Client: A loop glycine stands out on this target, its backbone hydrogen-bonded by both chains of my antibody Fv. The target is a 6-phosphogluconate dehydrogenase NADP-binding domain-containing protein from Mesangiospermae.

Target: MAVTRIGLAGLAVMGQNLALNIAEKGFPISVYNRTTSKVDETVQRAKVEGNLPVYGFHDPASFVNSIQKPRVVIMLVKAGAPVDQTIGNSCSTLGAG

Starting binder: VH: EVQLVESGGGLVQPGGSLRLSCAASGYTYKIPNINWVRQAPGKGLEWVGRINMFNGDTQYSGKFKGRFTISADTSKNTAYLQMNSLRAEDTAVYYCARIIISEDEAEGVWGQGTLVTVSS VL: DIQMTQSPSSLSASVGDRVTITCRSSQSILTSYGTNYLEWYQQKPGKAPKLLIYKASNLQSGVPSRFSGSGSGTDFTLTISSLQPEDFATYYCFQRSVDSYTFGQGTKVEIK

Predicted complex (target, then binder):
Amino acid sequence: MAVTRIGLAGLAVMGQNLALNIAEKGFPISVYNRTTSKVDETVQRAKVEGNLPVYGFHDPASFVNSIQKPRVVIMLVKAGAPVDQTIGNSCSTLGAG
Amino acid sequence: EVQLVESGGGLVQPGGSLRLSCAASGYTYKIPNINWVRQAPGKGLEWVGRINMFNGDTQYSGKFKGRFTISADTSKNTAYLQMNSLRAEDTAVYYCARIIISEDEAEGVWGQGTLVTVSS
Amino acid sequence: DIQMTQSPSSLSASVGDRVTITCRSSQSILTSYGTNYLEWYQQKPGKAPKLLIYKASNLQSGVPSRFSGSGSGTDFTLTISSLQPEDFATYYCFQRSVDSYTFGQGTKVEIK
Repeated sequence: MAVTRIGLAGLAVMGQNLALNIAEKGFPISVYNRTTSKVDETVQRAKVEGNLPVYGFHDPASFVNSIQKPRVVIMLVKAGAPVDQTIGNSCSTLGAG
Repeated sequence: EVQLVESGGGLVQPGGSLRLSCAASGYTYKIPNINWVRQAPGKGLEWVGRINMFNGDTQYSGKFKGRFTISADTSKNTAYLQMNSLRAEDTAVYYCARIIISEDEAEGVWGQGTLVTVSS
Repeated sequence: DIQMTQSPSSLSASVGDRVTITCRSSQSILTSYGTNYLEWYQQKPGKAPKLLIYKASNLQSGVPSRFSGSGSGTDFTLTISSLQPEDFATYYCFQRSVDSYTFGQGTKVEIK
């Protein structure tokens, strides 16, 4: 079910902080990371900080499907990875690399 | 800048009800959370609860769950504290606050407080 | 709810003294990712509280460097390295967790 307009993939320190900053400004955001413990950590940060609208996903398909079309995803991962291809096929992407 | 203004305080008899309002202004985007904090005369700060302004999710101190209800009108950027079955012990200044601020922002934002007096 | 107990409840000190206030939680507030959501607030009579320290040890912008915070898990400390006349106030610790937020009962700091 699509619950957000924006996604973010790549939840190293910068990615987590950016996702929380976006949510803090009132924009619900879907988040994904290959290492799923980083997704859980990000969601827990959001919960402690007042249940900010951060929605975590453990696989690329559910992540993409959570984002309303036309989908926009911020990518903080290396381009061309298999996760990127799933996301790239279904989303417009923005990223640092 | 974000400003928070409480209103609705006043004198009420024991057993009565009162609804407080917390209006937020100063930004073009919505504030994610509003907290209610109270302080009885001469006493310490006491967290009452919070509301997530996006989805209406609430969290309460166990002390107040059941008698106090927090709600919001997100179109007006306003939170409410509905207080029922009031007791003399509920006499306090009630603050609303945006408690958490990211490292990049100024200190948290607190309203001026509104006094609720519960007395026969 | 997690209880937060401050010690002492009040203290008297002279300008220039080093002041230490402790806060103890009824259970660990250290998250699995290594963060303690523990704040210190200063409140003067008739005023709303002012944030001094967040995440146990980070100094809020605009707060003098004589204030510092330390601790992890269950035991936390606010230190004022050289007390100034404007530091007369009541100080509160405040924890945030998934289930609830809690203030300590407060510590009143007075000049001798």

Consultant: That is Gly50. Every structure and binding outcome here is computed, and none has been measured. HC and LC mark the binder's heavy and light chains, each numbered sequentially; residues without a prefix are the target's. Each round is compared with the parent sequence, the best design so far.

Client: LC Tyr33, in CDR-L1, lies against Glu41, Gln44 and Arg45 on a target helix. True or false: LC Tyr33→Asp would outperform the parent sequence.

Consultant: False, it is predicted to underperform badly, with no reliable bound arrangement. Aspartate probably covers too little of the helix and brings negative charge toward Glu41.

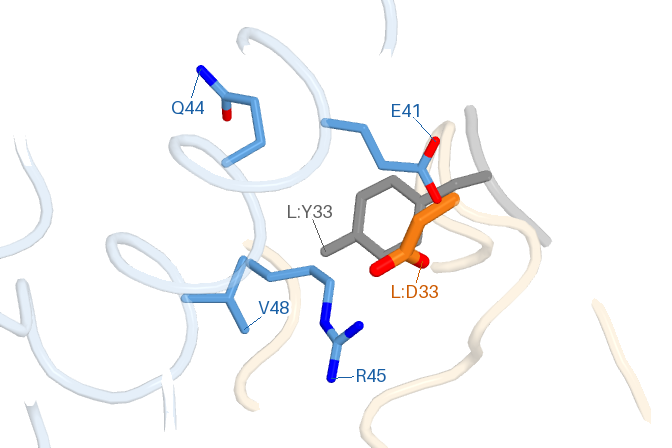
LC Tyr33→Asp on the earlier pose, with the old side chain gray, the new one orange, and target Glu41, Gln44, Arg45 and Val48 blue. Throughout, dashed lines are the polar contacts of just the one model drawn; a bond that most other predictions lack is treated as absent in the text.

Client: HC Glu105, in CDR-H3, forms a salt bridge with Lys25 but sits near Glu24. Determine whether binding rises after HC Glu105→Lys.

Consultant: Yes, predicted binding rises, and the substitution is kept. The lysine sits near like-charged Lys25, while HC Ile100 gains packing against Glu24. Relieving repulsion at Glu24 may outweigh losing the bridge.

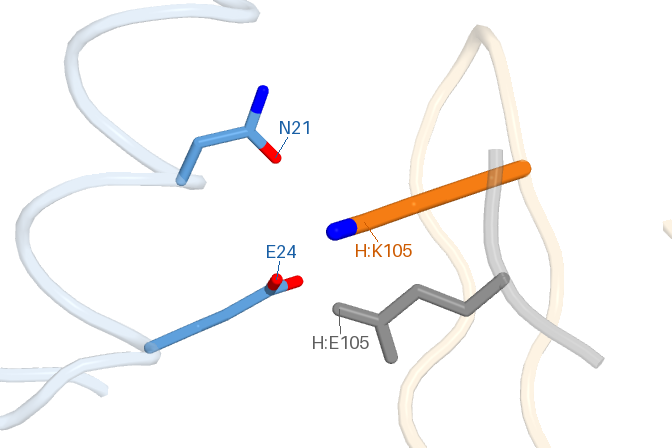
HC Glu105→Lys beside Asn21 and Glu24, with the old binder overlaid on the new pose.

Client: LC Tyr33 now rests on Glu41 and Arg45. Does LC Tyr33→Arg enhance binding?

Consultant: No, it sharply reduces predicted binding, and no dependable pose emerges. Arginine could pair with Glu41, but may repel Arg45 and replace the ring's packing poorly.

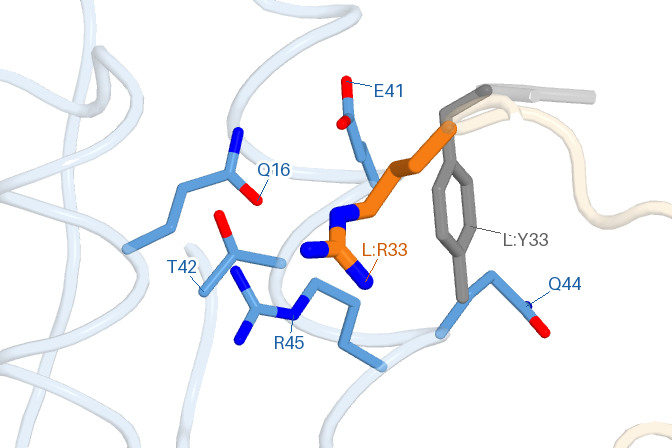
LC Tyr33→Arg on the earlier pose, near Glu41, Gln44 and Arg45.

Client: LC Ser97, in CDR-L3, grazes Val48, while LC Tyr33 covers Glu41 and Arg45. True or false: LC Tyr33→Thr + LC Ser97→Ala would outperform the parent sequence.

Consultant: False, it is expected to fall far behind, and its placement is uncertain. Losing the ring is a plausible cause, though the two effects cannot be separated.

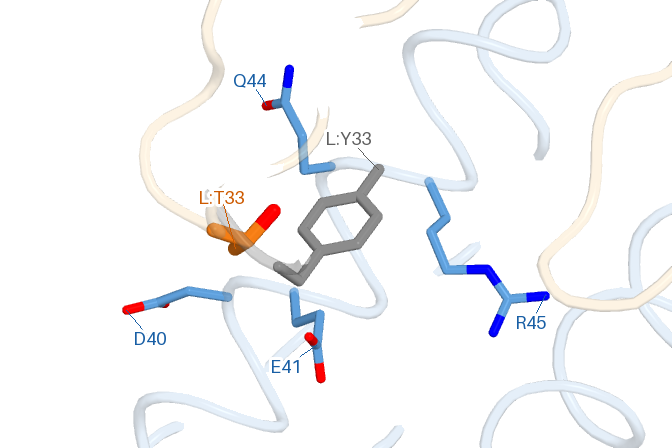
LC Tyr33→Thr with Asp40, Glu41, Gln44 and Arg45.

Client: Starting from those same contacts, determine whether binding rises after LC Tyr33→Val + LC Ser97→Lys.

Consultant: No, computed binding falls steeply, leaving no trustworthy contacts to inspect. Valine may be too short to span the helix, and lysine may sit poorly beside nonpolar Val48.

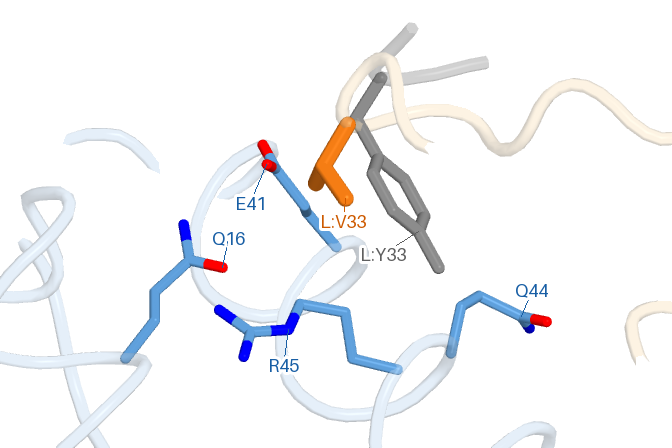
LC Tyr33→Val on the earlier pose, near Glu41, Gln44 and Arg45.

Client: LC Tyr37, also in CDR-L1, leans on Val48 and Glu49. Does LC Tyr37→Phe enhance binding?

Consultant: No, it greatly reduces modelled binding, and the complex has no convincing arrangement. Only the hydroxyl is removed, which suggests that a polar interaction matters here, perhaps with Glu49.

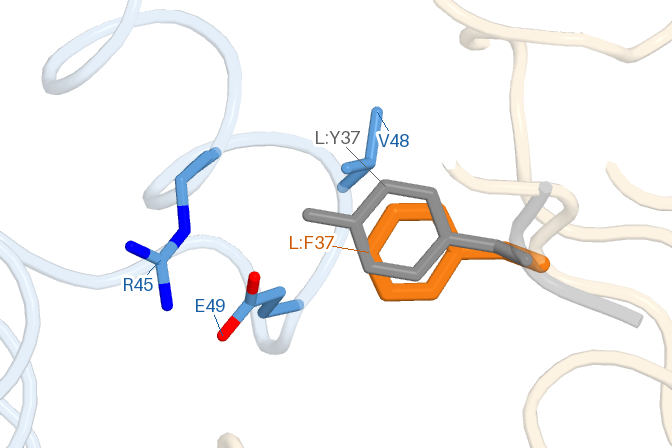
LC Tyr37→Phe with Arg45, Val48 and Glu49.

Client: True or false: LC Tyr33→Lys, replacing the ring against Glu41 and Arg45, would outperform the parent sequence.

Consultant: False, it is predicted to do far worse, without a settled pose. A charge complementary to Glu41 apparently cannot replace tyrosine's broad face.

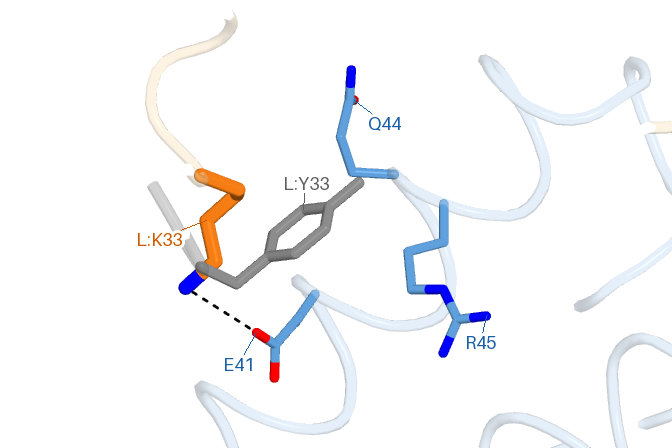
LC Tyr33→Lys with Glu41, Gln44 and Arg45.

Client: HC Arg50, in CDR-H2, touches the target's Gly50, and HC Glu103, in CDR-H3, touches Asn17. Determine whether binding rises after HC Arg50→Leu + HC Glu103→Leu.

Consultant: No, predicted binding falls. HC Leu50 meets Asn51, and HC Leu103 stays against Asn17. Leucine side chains cannot hydrogen-bond to these polar partners, so either could be responsible.

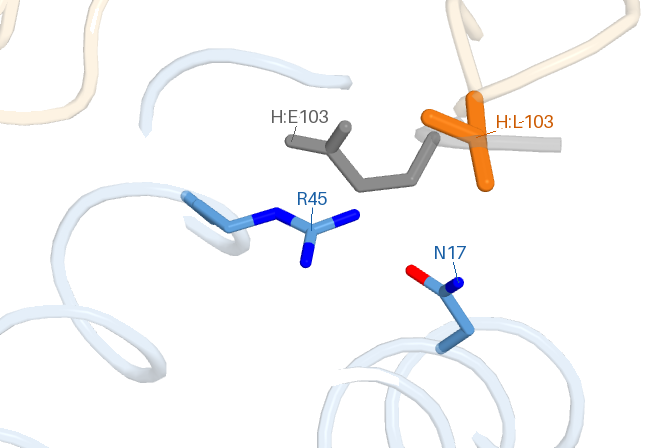
HC Glu103→Leu with Asn17 and Arg45.

Client: HC Asn33, in CDR-H1, hydrogen-bonds to the Gly50 backbone, and LC Val98, in CDR-L3, contacts Gln44. Does HC Asn33→Leu + LC Val98→His enhance binding?

Consultant: No, expected binding drops sharply, and the binder cannot be placed reliably. Losing the backbone bond is a likely cost, although the bulkier histidine may contribute.

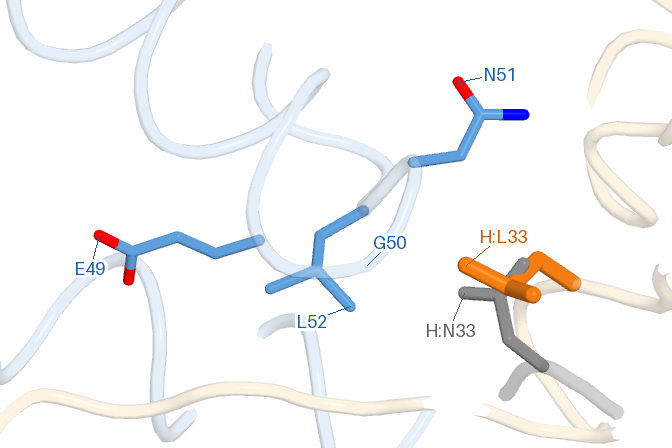
HC Asn33→Leu with Glu49, Gly50, Asn51 and Leu52.

Client: HC Asn55, in CDR-H2, has no lasting target contact, and HC Ser102, in CDR-H3, brushes Glu49. True or false: HC Asn55→Asp + HC Ser102→Thr would outperform the parent sequence.

Consultant: True, by a wide predicted margin, and both are carried forward. HC Asp55 meets Met1 and Ala2 and hydrogen-bonds to Tyr55, while HC Thr102 makes no consistent contact. Hydrogen bonds also appear from the HC Asp57 backbone to Asn51, HC Glu103 to Asn17, and LC Arg96 to the Glu49 backbone. A carboxylate plausibly suits the tyrosine hydroxyl and nearby amino terminus, but threonine could help by reshaping its loop.

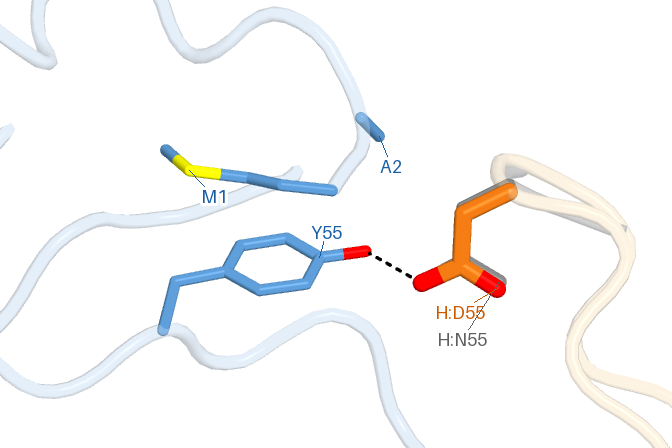
HC Asn55→Asp beside Met1, Ala2 and Tyr55, with the old binder overlaid on the new pose.

Client: In CDR-H3, HC Ile99 skims Glu49 and HC Gly108 has no regular target partner. Determine whether binding rises after HC Ile99→Leu + HC Gly108→Thr.

Consultant: No, computed binding stays about flat, so the parent sequence stands. Leucine only brushes Glu49 and Gly50, and threonine finds no partner, so the interface probably changes little.

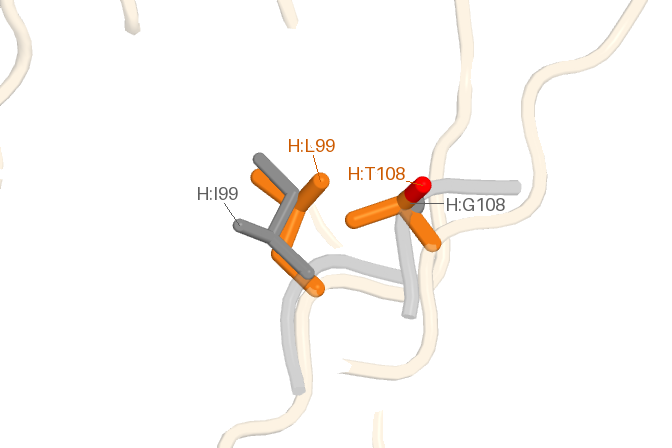
HC Ile99→Leu + HC Gly108→Thr, with no target residue close enough to draw.

Client: HC Asn52, in CDR-H2, lightly touches Asn51, Leu52, Pro53 and Tyr55; LC Tyr33 covers Glu41, Gln44 and Arg45. Does HC Asn52→Phe + LC Tyr33→Phe enhance binding?

Consultant: No, it greatly reduces predicted binding. LC Phe33 keeps the helix contacts and HC Phe52 presses on Asn51, Leu52 and Pro53. HC Lys105 gains Glu24, but HC Pro32 loses Glu24 and Pro53, and HC Arg50 loses its bond to the Lys47 backbone. The added bulk may displace neighbours, though the missing hydroxyl could also matter.

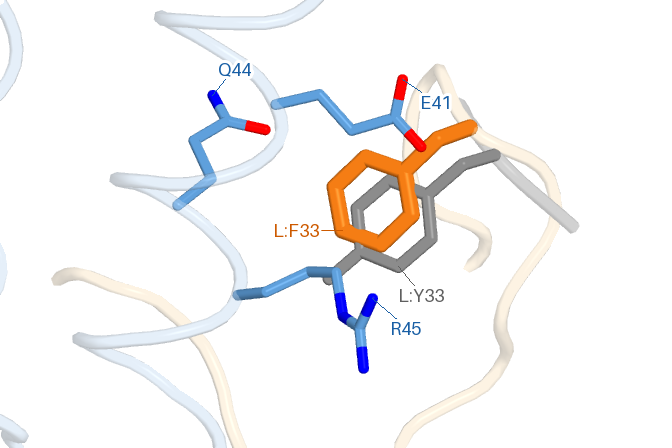
LC Tyr33→Phe with Glu41, Gln44 and Arg45.

Client: HC Pro32, in CDR-H1, nestles against Glu24, Leu52 and Pro53, while HC Asn52 skims the Asn51 loop. True or false: HC Pro32→Arg + HC Asn52→Phe would outperform the parent sequence.

Consultant: False, modelled binding is far weaker. Arginine bonds to the Glu24 backbone, phenylalanine meets Lys47 and Asn51, and LC Lys55 gains a salt bridge with Glu49. However, HC Arg50 loses Lys47, HC Phe54 loses Gly26 and HC Asp55 loses Ala2. The larger side chains seem to force a poorer fit.

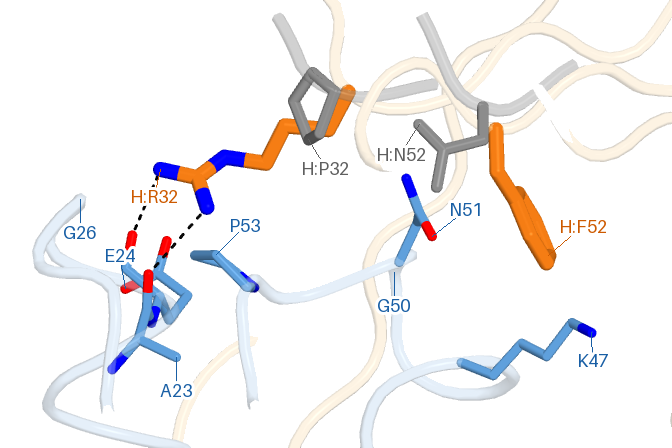
HC Pro32→Arg + HC Asn52→Phe near Glu24, Lys47, Asn51 and Pro53, with the old binder overlaid on the new pose.

Client: Neither HC Ile34, in CDR-H1, nor HC Gly108 consistently reaches the target. Determine whether binding rises after HC Ile34→Met + HC Gly108→Thr.

Consultant: Yes, predicted binding rises, and both join the parent sequence. Neither new residue engages the target, but HC Asn52 now packs against Pro53 and hydrogen-bonds to Tyr55, while HC Arg50 loses its Lys47 bond. Direct contacts do not explain the gain; the pair may reposition the loops.

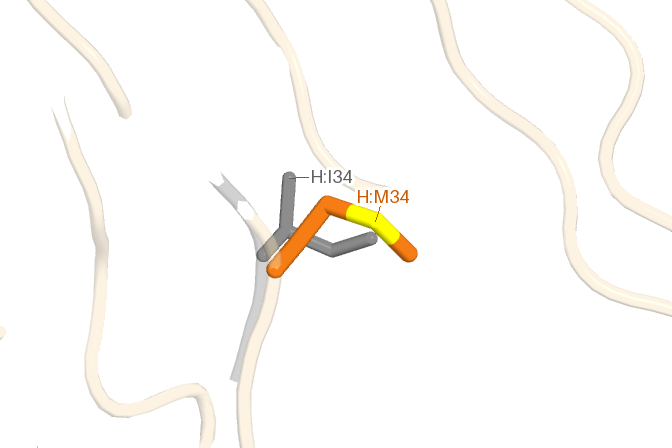
HC Ile34→Met, with no target residue near enough to show.

Client: LC Arg96, in CDR-L3, bonds to the Glu49 backbone, and LC Tyr33 still covers its helix patch. Does LC Tyr33→Leu + LC Arg96→His enhance binding?

Consultant: No, expected binding is much reduced, with no credible pose. Leucine lacks the flat ring, and histidine may not reach the backbone; either could hurt.

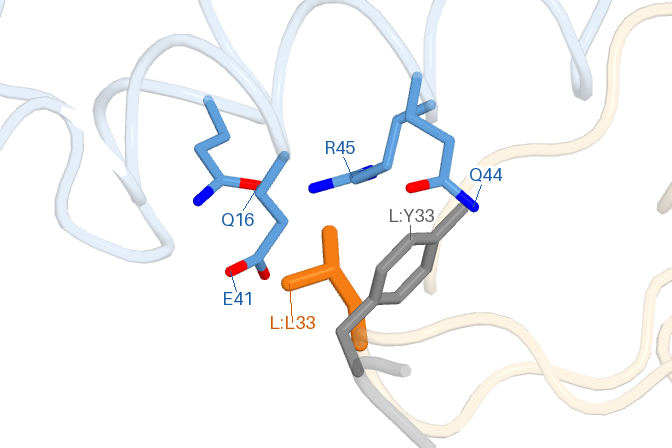
LC Tyr33→Leu on the earlier pose, near Glu41, Gln44 and Arg45.

Client: True or false: LC Arg96→Lys, at that same Glu49 contact, would outperform the parent sequence.

Consultant: False, they roughly tie in the predictions, so arginine stays. Lysine keeps the backbone bond and packs against Glu49. LC Val98 gains Val48, while LC Tyr101 loses its Gly50 backbone bond. Either long, positive donor seems to serve.

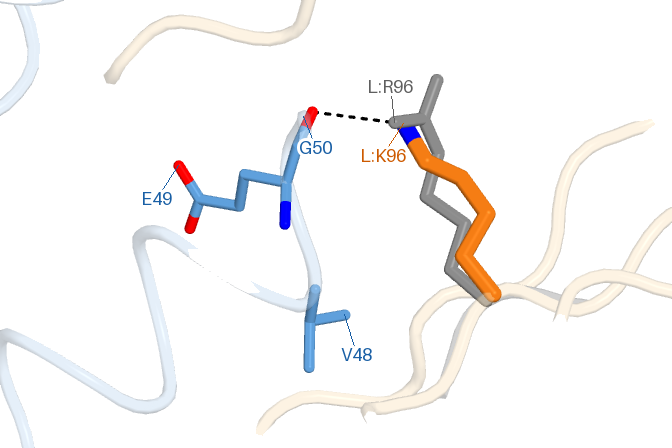
LC Arg96→Lys with Val48, Glu49 and Gly50.

Client: HC Tyr29, in CDR-H1, rests on Lys25, and HC Phe54, in CDR-H2, on Gly26, Pro28 and Pro53. Determine whether binding rises after HC Tyr29→Asn + HC Phe54→Trp.

Consultant: No, computed binding falls. Asparagine bonds to the Lys25 backbone and touches Phe27, while tryptophan keeps the same partners. HC Asp104 gains a bond to Asn21, and HC Asn52 trades Tyr55 for the Asn51 backbone. That trade, or losing the ring against Lys25, may be the cost.

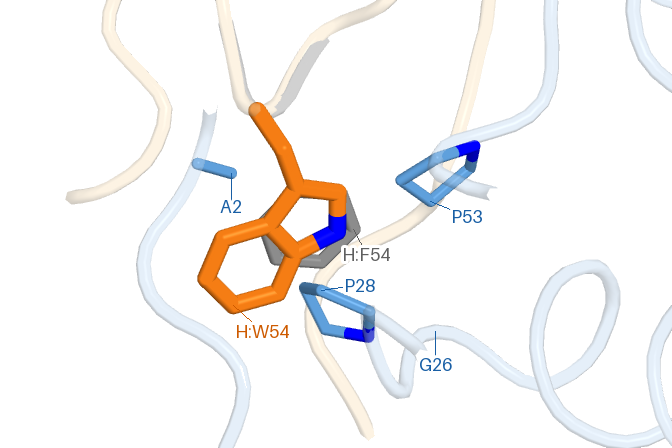
HC Phe54→Trp with Ala2, Gly26, Pro28 and Pro53.

Client: HC Asn52 contacts Asn51, Pro53 and Tyr55, and LC Tyr33 spans Glu41, Gln44 and Arg45. Does HC Asn52→Asp + LC Tyr33→Thr enhance binding?

Consultant: No, it sharply reduces predicted binding. Aspartate retains only Asn51, and threonine only Glu41. Despite new packing elsewhere, HC Pro32 loses Glu24 and Pro53, and HC Asp55 loses Met1. Both patches appear to loosen, so neither substitution takes sole blame.

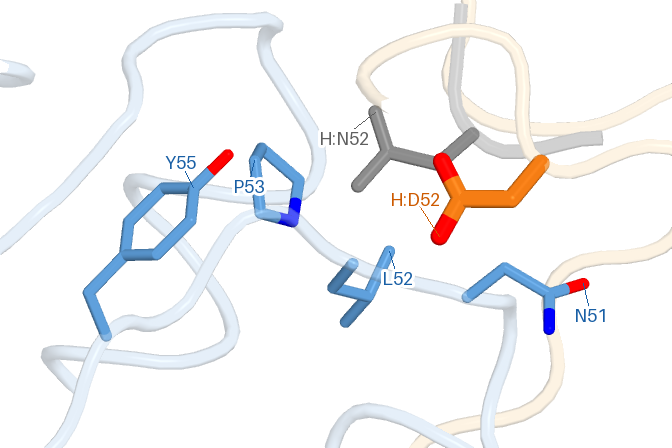
HC Asn52→Asp with Asn51, Leu52, Pro53 and Tyr55.

Client: Which design is best overall?

Consultant: The one carrying HC Ile34→Met + HC Asn55→Asp + HC Ser102→Thr + HC Glu105→Lys + HC Gly108→Thr. It is predicted to bind far better than the start, with a confidently modelled interface.

Final binder: VH: EVQLVESGGGLVQPGGSLRLSCAASGYTYKIPNMNWVRQAPGKGLEWVGRINMFDGDTQYSGKFKGRFTISADTSKNTAYLQMNSLRAEDTAVYYCARIIITEDKAETVWGQGTLVTVSS VL: DIQMTQSPSSLSASVGDRVTITCRSSQSILTSYGTNYLEWYQQKPGKAPKLLIYKASNLQSGVPSRFSGSGSGTDFTLTISSLQPEDFATYYCFQRSVDSYTFGQGTKVEIK

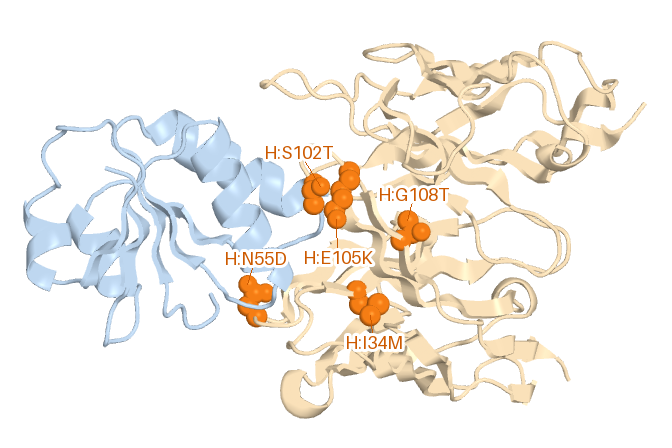
The final complex, with the target pale blue, the binder pale orange and the substituted side chains as orange spheres.

Client: What does this target want from a binder?

Consultant: The predictions favor hydrogen-bond donors for the backbone from Val48 to Gly50, supplied by HC Asn33, LC Tyr101 and LC Arg96, where lysine also serves. Along the adjoining helix they favor the broad ring of LC Tyr33, and LC Tyr37 with its hydroxyl; the latter residue hydrogen-bonds to Glu49 in the final design.

Near Tyr55 they favor small polar side chains, HC Asn52 and HC Asp55, with HC Pro32 and HC Phe54 providing nonpolar packing on Pro53. Charges are matched through HC Arg98 with Glu24 and HC Asp57 with Lys47, and lysine is preferred to glutamate at HC position 105.

They disfavor replacing LC Tyr33 or LC Tyr37. On the less certain evidence of paired substitutions, they also discourage bulk at HC positions 32 and 52, and leucine in place of polar contact residues.